User: The target is a carboxypeptidase regulatory-like domain-containing protein from Methylococcaceae.

Target sequence: MKRIHLAVIFSAIFVAYPAFAEQTSITPQTQGDVTFVSGGIGINELSQMRALQSDYNLSLLFSVSGTGEYLSDVKVVIKDSNNTICLETVANGPMLFIKLKPGRYSFQVENGGSTRTGKVTVAGNKLSKLSFSLPE

Starting nanobody, numbered sequentially along the chain: QVQLVESGGGLVQAGGSLRLSCAASGSLPGTLAMGWYRQAPGKQRELVAAILSGGSLEYADSVKGRFTISRDNAKNTVYLQMNSLKPGDTAVYYCNLFQLVGGEFVDYWGQGTQVTVSS

This is the structural model for those sequences.
Amino acid sequence: MKRIHLAVIFSAIFVAYPAFAEQTSITPQTQGDVTFVSGGIGINELSQMRALQSDYNLSLLFSVSGTGEYLSDVKVVIKDSNNTICLETVANGPMLFIKLKPGRYSFQVENGGSTRTGKVTVAGNKLSKLSFSLPE
Amino acid sequence: QVQLVESGGGLVQAGGSLRLSCAASGSLPGTLAMGWYRQAPGKQRELVAAILSGGSLEYADSVKGRFTISRDNAKNTVYLQMNSLKPGDTAVYYCNLFQLVGGEFVDYWGQGTQVTVSS
Repeated sequence: MKRIHLAVIFSAIFVAYPAFAEQTSITPQTQGDVTFVSGGIGINELSQMRALQSDYNLSLLFSVSGTGEYLSDVKVVIKDSNNTICLETVANGPMLFIKLKPGRYSFQVENGGSTRTGKVTVAGNKLSKLSFSLPE
Repeated sequence: QVQLVESGGGLVQAGGSLRLSCAASGSLPGTLAMGWYRQAPGKQRELVAAILSGGSLEYADSVKGRFTISRDNAKNTVYLQMNSLKPGDTAVYYCNLFQLVGGEFVDYWGQGTQVTVSS
């Protein structure tokens, strides 16, 4: 997407779209009232996730069972205490940071055919942390 | 908890080669990346090369094609092979191990090893 490059245009414009390269930045997203961000692929993304962590109150980490290597593209479904889905996404990197209203939540995370579940109570000003180990 | 032991620096003429080693010990689960940074006088510390937990390699543009990072998993050691060295590569080289443990990001740094490239 940012890779479209258009050398075309030049009338007194100093527009800075770079020709080329892979995108290395991560961008917070919103689904309903839930703000979230995923990343951690590569050194630049790791640094960005570190800098963003304080804006969120829930942190999920995904790794491969047995090896401990970090796992990307995990499907995540989060439901509130009324069993209503408040987030359904694919975590692009091994880390997923989420800002939720205080309350109780349940999780389903999936990689390939393997599923893990969990529950957490989120406080408004305290980071909650969950780790999931899944087969590749 | 993590200790890093660096070796391999020194003085070399331009065009020469050096190989740096960094052996890691201690509590290693949760490691996201290991690699090398460098800091020249008057400059900020910059990434040189890293190997991520999934095996991917990253290099600074200024060293691509000249430097190679590799890992011996049995020894928890990363190596930096530095070829075609230039005076601009002169710096203190630091091994780094970056972890996420219990939701906390932690850096570990070696003591640094001087690499000096003379004209």

Model: All structures and effects on binding here are a model's predictions, not measurements.

User: What does L100T+G103D do in the binder's CDR3?

Model: It is predicted to be very harmful. In the starting template, Leu100 rests against the target's Leu61 and Met95, and the Gly103 backbone hydrogen-bonds to its Gln53. The variant has no reliable pose. Smaller, more polar threonine may cover that greasy patch poorly, though aspartate could share the blame.

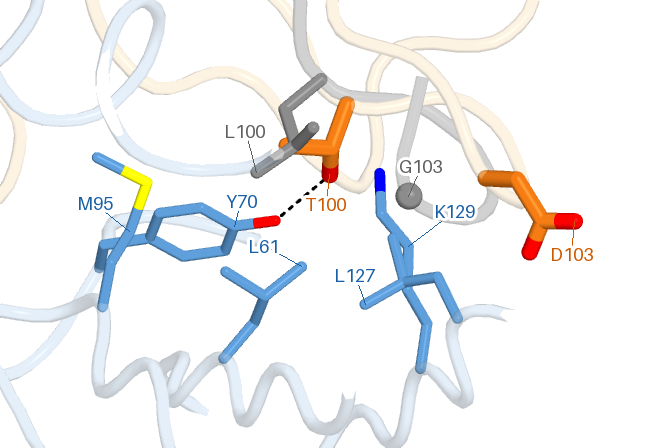
L100T+G103D near the target's Leu61, Met95 and Lys129, with old side chains gray, new ones orange and target residues blue. These views use one predicted model apiece and draw its polar contacts as dashes; only those that persist from model to model count as bonds in the text.

User: And L32K+S53Q, in CDR1 and CDR2?

Model: The modelled interaction gets much weaker, with no dependable placement. The template's Leu32 lies against the target's Leu46 and Tyr70, and Ser53 also touches that tyrosine. Burying lysine's charge there is a plausible cost.

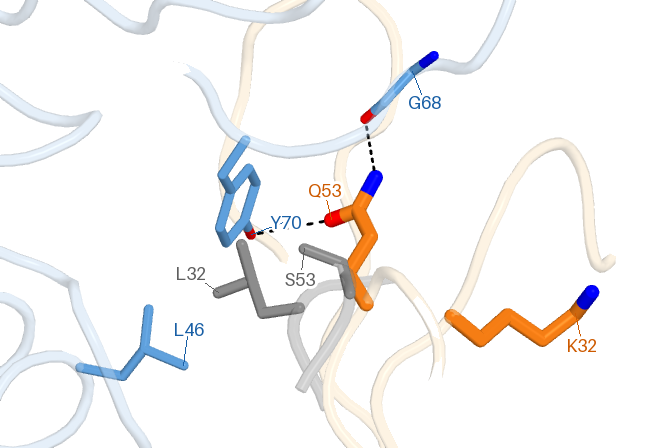
L32K+S53Q with the target's Leu46, Gly68 and Tyr70.

User: How about S53E+F105Y?

Model: It underperforms badly in silico, again without a convincing pose. The template's Phe105 nestles among the target's Met49, Arg50, Gln53, Met95 and Phe97. Either a hydroxyl in this largely nonpolar site or a charge beside the target's Tyr70 could be responsible.

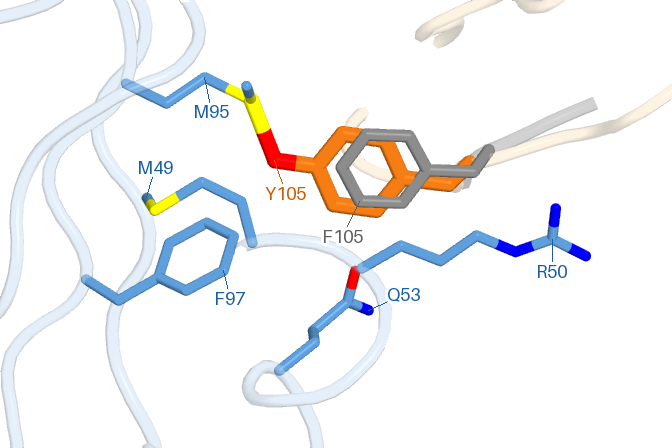
F105Y among the target's Met49, Arg50, Gln53, Met95 and Phe97.

User: What happens with G54N+S56R+F98N?

Model: This is predicted to be very harmful, and the binder's position becomes uncertain. The template's Gly54 and Ser56 make no consistent contact, whereas Phe98 leans on the target's Leu46 and Arg50. Losing that hydrophobic cover is one possible cause.

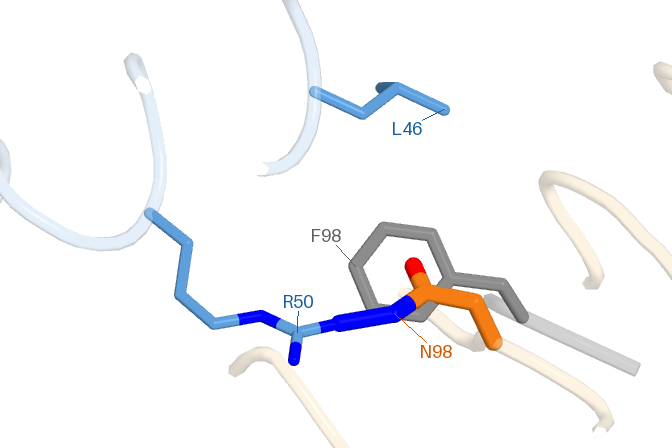
F98N beside the target's Leu46 and Arg50.

User: What about G30P+L100Y?

Model: The modelled interaction gets much stronger, making this the template. The binder's Tyr100 keeps leucine's contacts with the target's Leu61 and Met95, reaches Phe97, and hydrogen-bonds to Gln53 and Ser59. Its ring and hydroxyl seem suited to a greasy patch with a polar rim. Binder Pro30 only grazes the target's Gly68 and Tyr70, giving up glycine's backbone bond to Tyr70, while binder Ser53 gains a bond to that tyrosine's backbone. Tyr100 is the likelier contributor, but is not isolated.

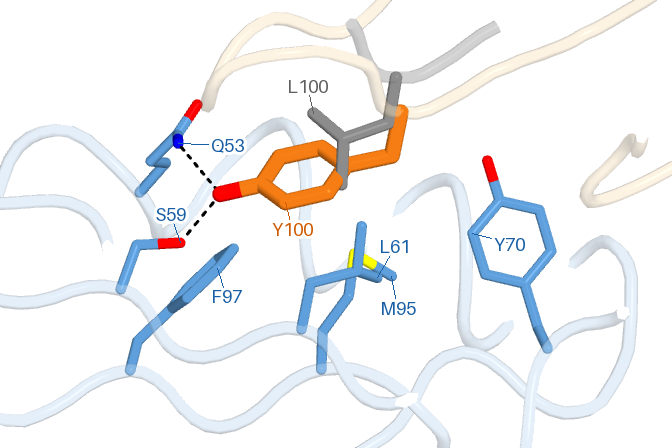
L100Y with the target's Gln53, Ser59, Leu61, Met95 and Phe97.

User: How does S56V+F98L fare?

Model: It outperforms the template in silico and replaces it. The binder's Leu98 retains the target's Leu46 but lets go of Arg50, and Val56, like serine, has no lasting contact. Elsewhere, binder Ser53 and Gly54 gain hydrogen bonds to the target's Glu69, and Pro30 to its Tyr70. The loops may settle better, though the substituted residues' own contacts do not explain the gain.

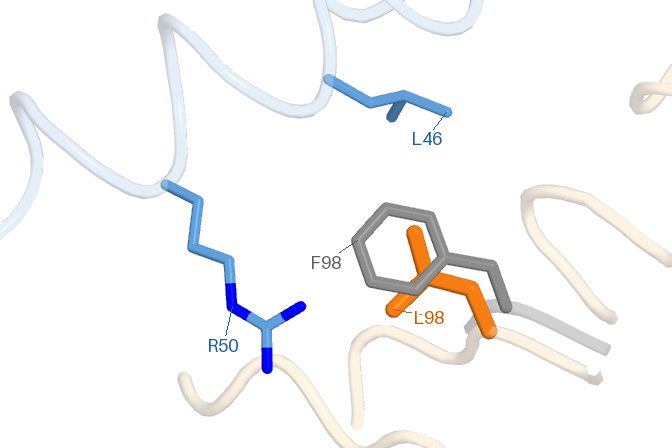
F98L next to the target's Leu46 and Arg50.

User: And A50S+Y100I?

Model: The pair is predicted to be very harmful. The binder's Ser50 touches the target's Ile43 just as alanine does. Ile100, however, keeps only the target's Leu61, losing tyrosine's hydrogen bonds and its packing on Gln53, Met95 and Phe97. That is probably the main cost.

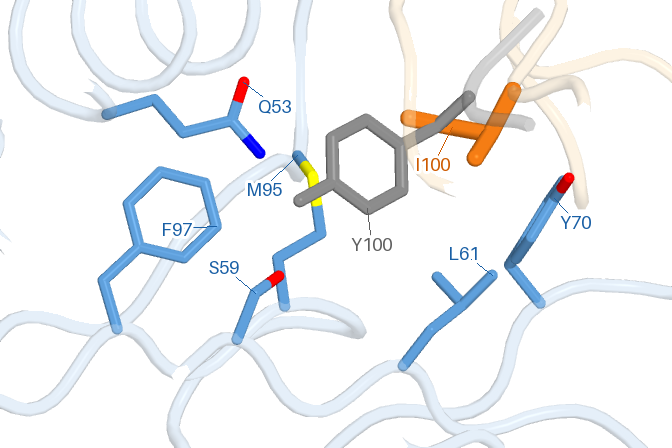
Y100I with the target's Gln53, Ser59, Leu61, Met95 and Phe97.

User: What does P30L+L52F+D107H do?

Model: The modelled interaction gets far weaker. Binder Leu30 leaves the target's Gly68 and Tyr70 for Leu61, and Phe52 adds the target's Leu46 to Gly42 and Ile43. His107 trades aspartate's salt bridge with the target's Arg50 for a hydrogen bond. Lost charge pairing or crowding may matter, since the binder's Ala50 also loses Ile43 and its Ser53 loses the bond to Glu69.

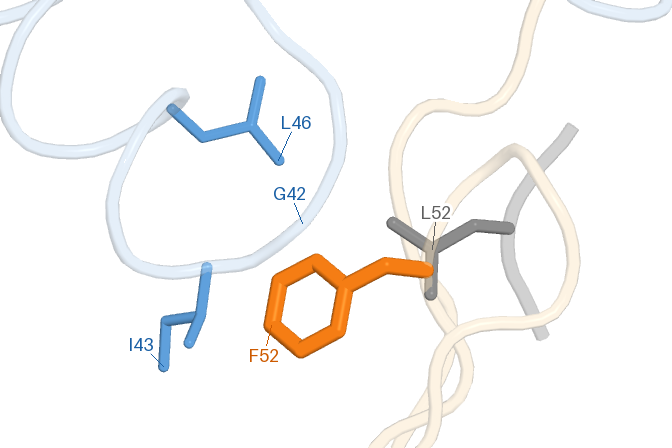
L52F against the target's Gly42, Ile43 and Leu46.

User: How about A50S+L52A, both in CDR2?

Model: This is predicted to be helpful and becomes the template. Binder Ser50 still touches the target's Ile43, while Ala52 keeps only Gly42. Binder Val56 now reaches the target's Ile41 and Gly42, and Leu32 its Met95, although binder Leu47 and Glu58 lose contacts around Gly42 and Ile43. A small residue at 52 may let CDR2 sit closer to this target loop.

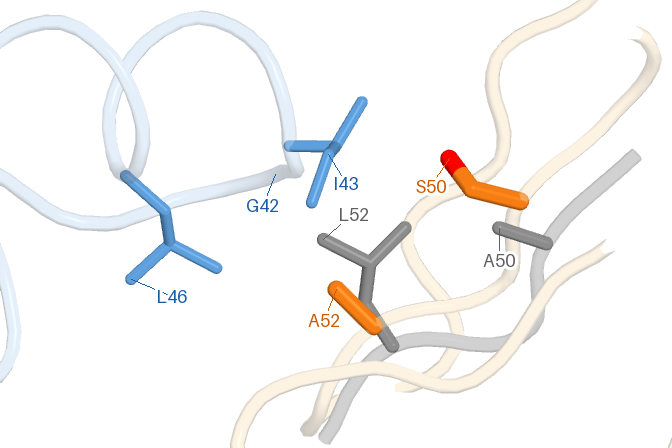
A50S+L52A beside the target's Gly42, Ile43 and Leu46.

User: What happens with L32W+S53L?

Model: It underperforms heavily in silico, and the binder shifts. Its Trp32 keeps the target's Leu46 and Met95 but exchanges Tyr70 for Leu61 and Pro94. Leu53 still touches the target's Tyr70 but loses serine's hydrogen bonds to that backbone and Glu69. The bulky indole may push the loops out of place.

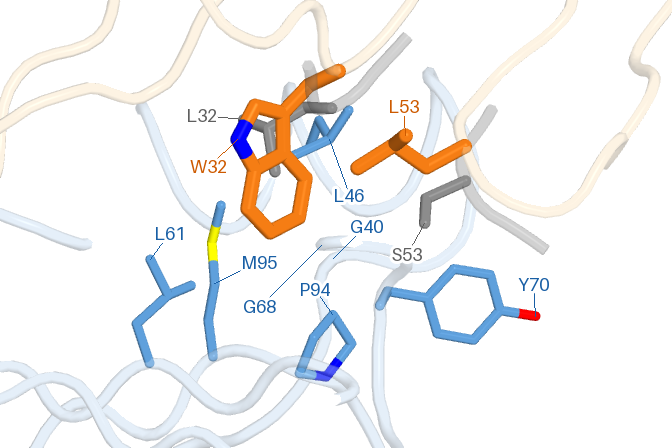
L32W+S53L with the target's Leu46, Leu61, Tyr70, Pro94 and Met95.

User: And L32W+F105Y?

Model: The modelled interaction gets much weaker. Binder Trp32 merely brushes the target's Leu46, and CDR2 loses its hydrogen bonds to the target's Glu69 and Tyr70. Binder Tyr105 bonds to the backbone of the target's Arg50 and gains Leu46 and Gln53, but leaves Met49 and Phe97. A new salt bridge from binder Glu104 to target Lys129 evidently cannot compensate.

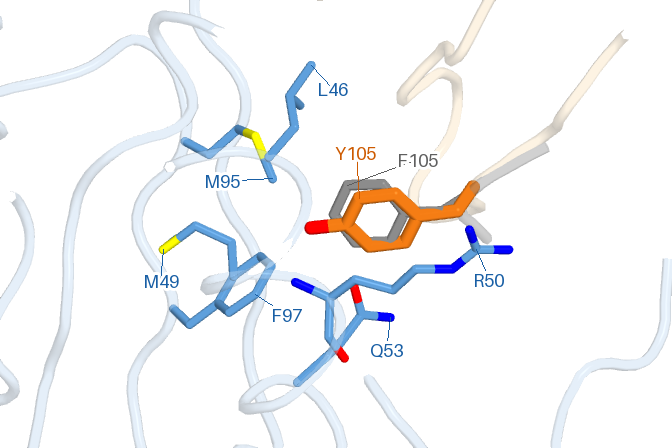
F105Y with the target's Leu46, Met49, Arg50, Gln53, Met95 and Phe97.

User: What about P30G+G102P?

Model: It is predicted to be harmful. Binder Gly30 scarcely reaches the target's Tyr70, where proline packs on both Gly68 and Tyr70. Pro102 turns a glancing contact with the target's Lys129 into packing and a backbone hydrogen bond. The contacts leave the cause unclear, though proline might constrain CDR3 awkwardly.

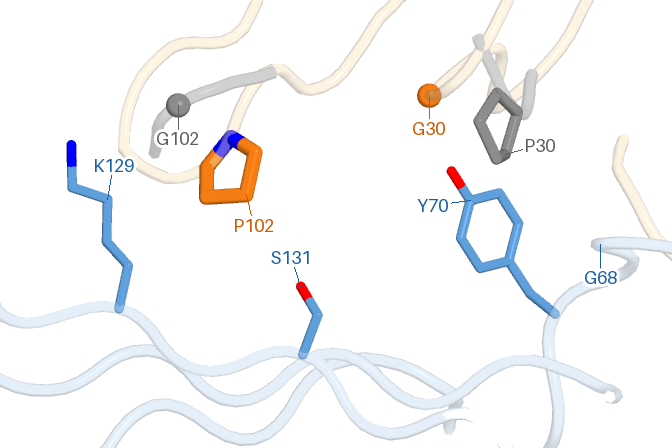
P30G+G102P with the target's Gly68, Tyr70 and Lys129.

User: How does P30L+L98F+F105Y fare?

Model: It falls far short, underperforming in silico with a shifted pose. Binder Leu30 swaps the target's Tyr70 for Leu61, Phe98 regains its Arg50, and Tyr105 loses its Met49 and Phe97. Binder Tyr100 also loses its hydrogen bonds to the target's Gln53 and Ser59, which may outweigh new CDR3 bonds to Lys129.

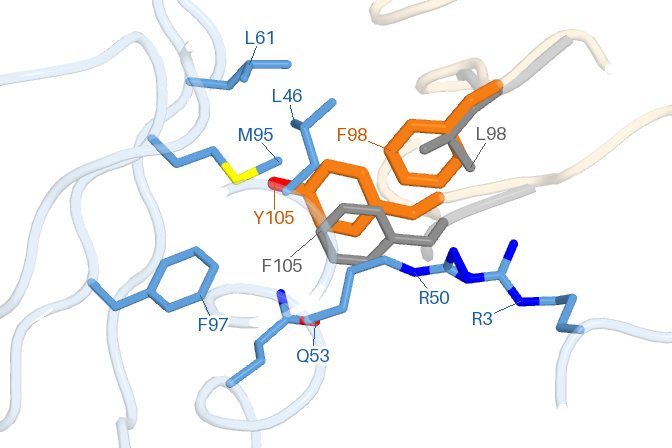
L98F+F105Y near the target's Leu46, Arg50, Gln53 and Met95, with the old binder laid onto the new pose.

User: And G54K+F105Y?

Model: This is predicted to be very harmful, leaving no trustworthy pose. The template's Gly54 bonds through its backbone to the target's Glu69, and lysine might disturb that turn. Every variant with binder Tyr105 fares badly, which casts suspicion on it, although it never appears alone.

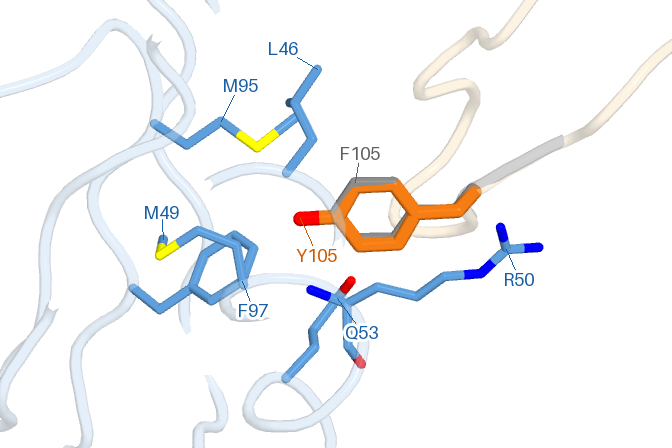
F105Y near the target's Met49, Arg50, Met95 and Phe97, with the variant laid onto the earlier design's pose.

User: What does Y100F+G103D do?

Model: The modelled interaction gets weaker. Binder Phe100 preserves the ring's packing and adds the target's Lys129, but cannot hydrogen-bond to Gln53 and Ser59. Asp103 keeps the backbone bond to the target's Gln53 and touches Leu127. The missing hydroxyl probably matters, though the new charge may too.

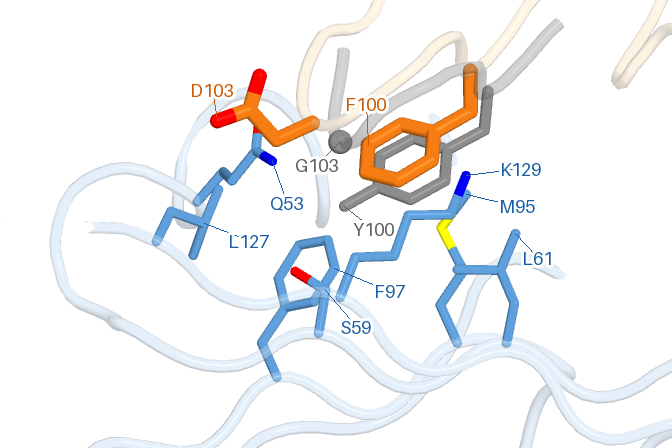
Y100F+G103D with the target's Gln53, Ser59, Leu127 and Lys129.

User: How about P30G+S53Y+F105W?

Model: It outperforms the template in silico and takes its place. Binder Trp105 keeps the target's Met49, Arg50 and Met95, exchanges Phe97 for Leu46, and hydrogen-bonds to Arg50 and Gln53. Binder Tyr53 lies against the target's Tyr70 without serine's hydrogen bonds, and Gly30 hardly touches it. New backbone bonds join binder Thr31 to target Tyr70 and binder Val56 to target Ile41. The indole may fill its site better, but no single substitution can take the credit.

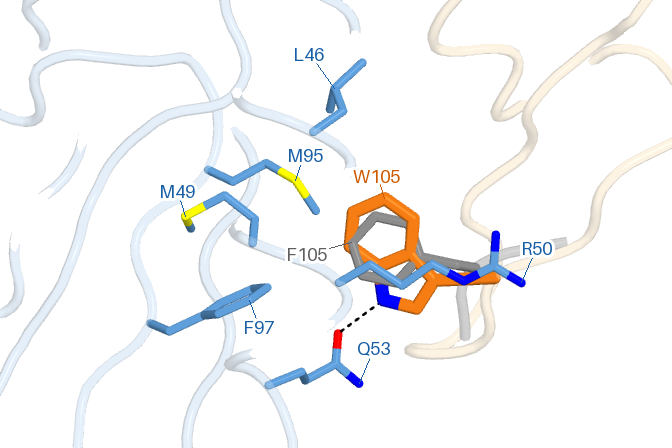
F105W among the target's Leu46, Met49, Arg50, Gln53 and Met95.

User: What happens with G30A+G54H?

Model: The pair is predicted to be harmful. Binder Ala30 gains a backbone bond to the target's Tyr70, and His54 bonds to that tyrosine's backbone, replacing glycine's bond to Glu69. Meanwhile, binder Thr31, Val56 and Glu58 lose hydrogen bonds to the target's Tyr70, Ile41 and Ile43 respectively. The new bonds seem a poor trade.

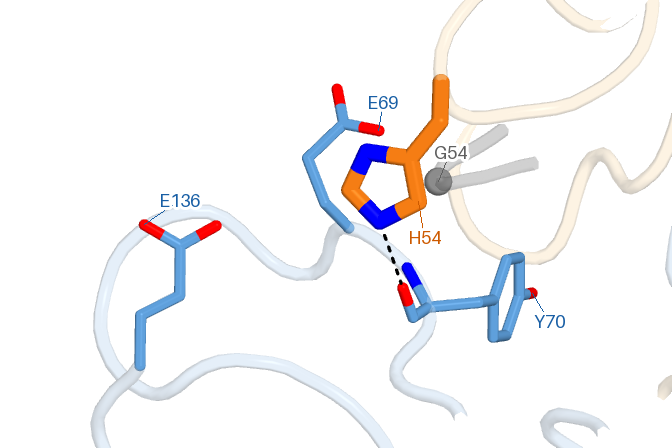
G54H beside the target's Glu69 and Tyr70.

User: And T31V+A52I?

Model: The modelled interaction gets much weaker. Binder Val31 preserves threonine's backbone bond to the target's Tyr70, and Ile52 adds its Ile43 to Gly42. Yet binder Gly54, Val56 and Glu58 lose hydrogen bonds to the target's Glu69, Ile41 and Asn44 respectively. The branched isoleucine may prop CDR2 away.

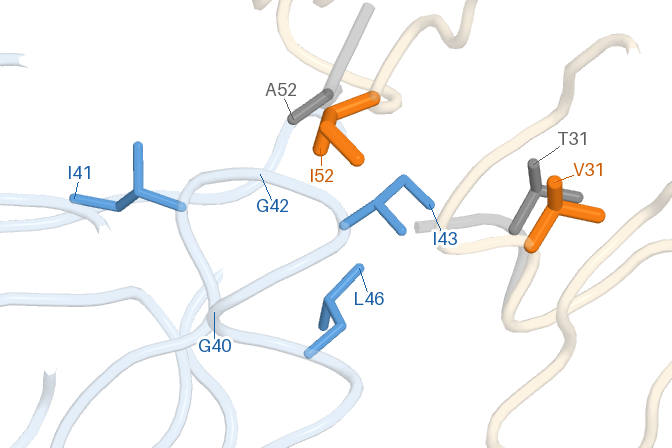
T31V+A52I with the target's Ile41, Gly42 and Ile43.

User: Which design is best overall?

Model: The template produced by P30G+S53Y+F105W. It differs from the start by A50S+L52A+S53Y+S56V+F98L+L100Y+F105W and far outperforms it in silico, with a confidently modelled interface.

Its sequence: QVQLVESGGGLVQAGGSLRLSCAASGSLPGTLAMGWYRQAPGKQRELVASIAYGGVLEYADSVKGRFTISRDNAKNTVYLQMNSLKPGDTAVYYCNLLQYVGGEWVDYWGQGTQVTVSS

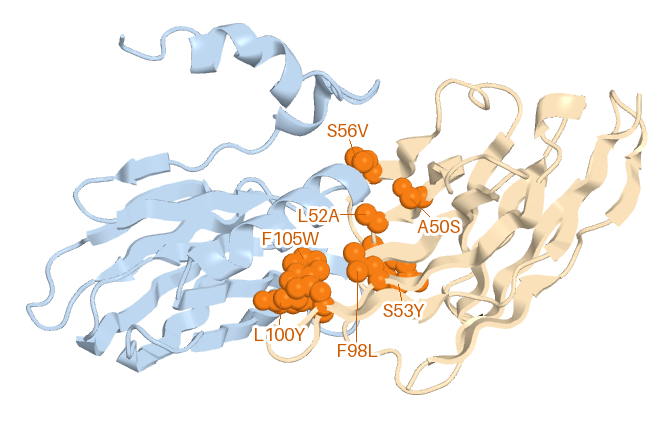
The whole final complex, with the target pale blue, the binder pale orange and side chains differing from the start as orange spheres.

User: What does this target want from a binder?

Model: The predictions favor CDR3 aromatics that combine packing with hydrogen bonds: Tyr100 at the target's Met95, Gln53 and Ser59, and Trp105 against its Leu46, Met49, Arg50 and Met95. Binder leucines at 32 and 98 cover the target's Leu46, and Asp107 supplies a negative charge for its Arg50.

In CDR2, they favor small Ala52 and Gly54, with Tyr53 against the target's Tyr70. Binder Val56 and Glu58 bond to the target's backbone from Ile41 to Asn44, while binder Gly54 and framework Arg71 engage its Glu69.

They disfavor variants with lysine or tryptophan at binder position 32, phenylalanine or isoleucine at 52, larger residues at 54, tyrosine at 105, or a replacement for Tyr100. Because substitutions always come in combination, these preferences are inferences. Extra contacts often accompany a weaker modelled interaction when existing hydrogen bonds are lost.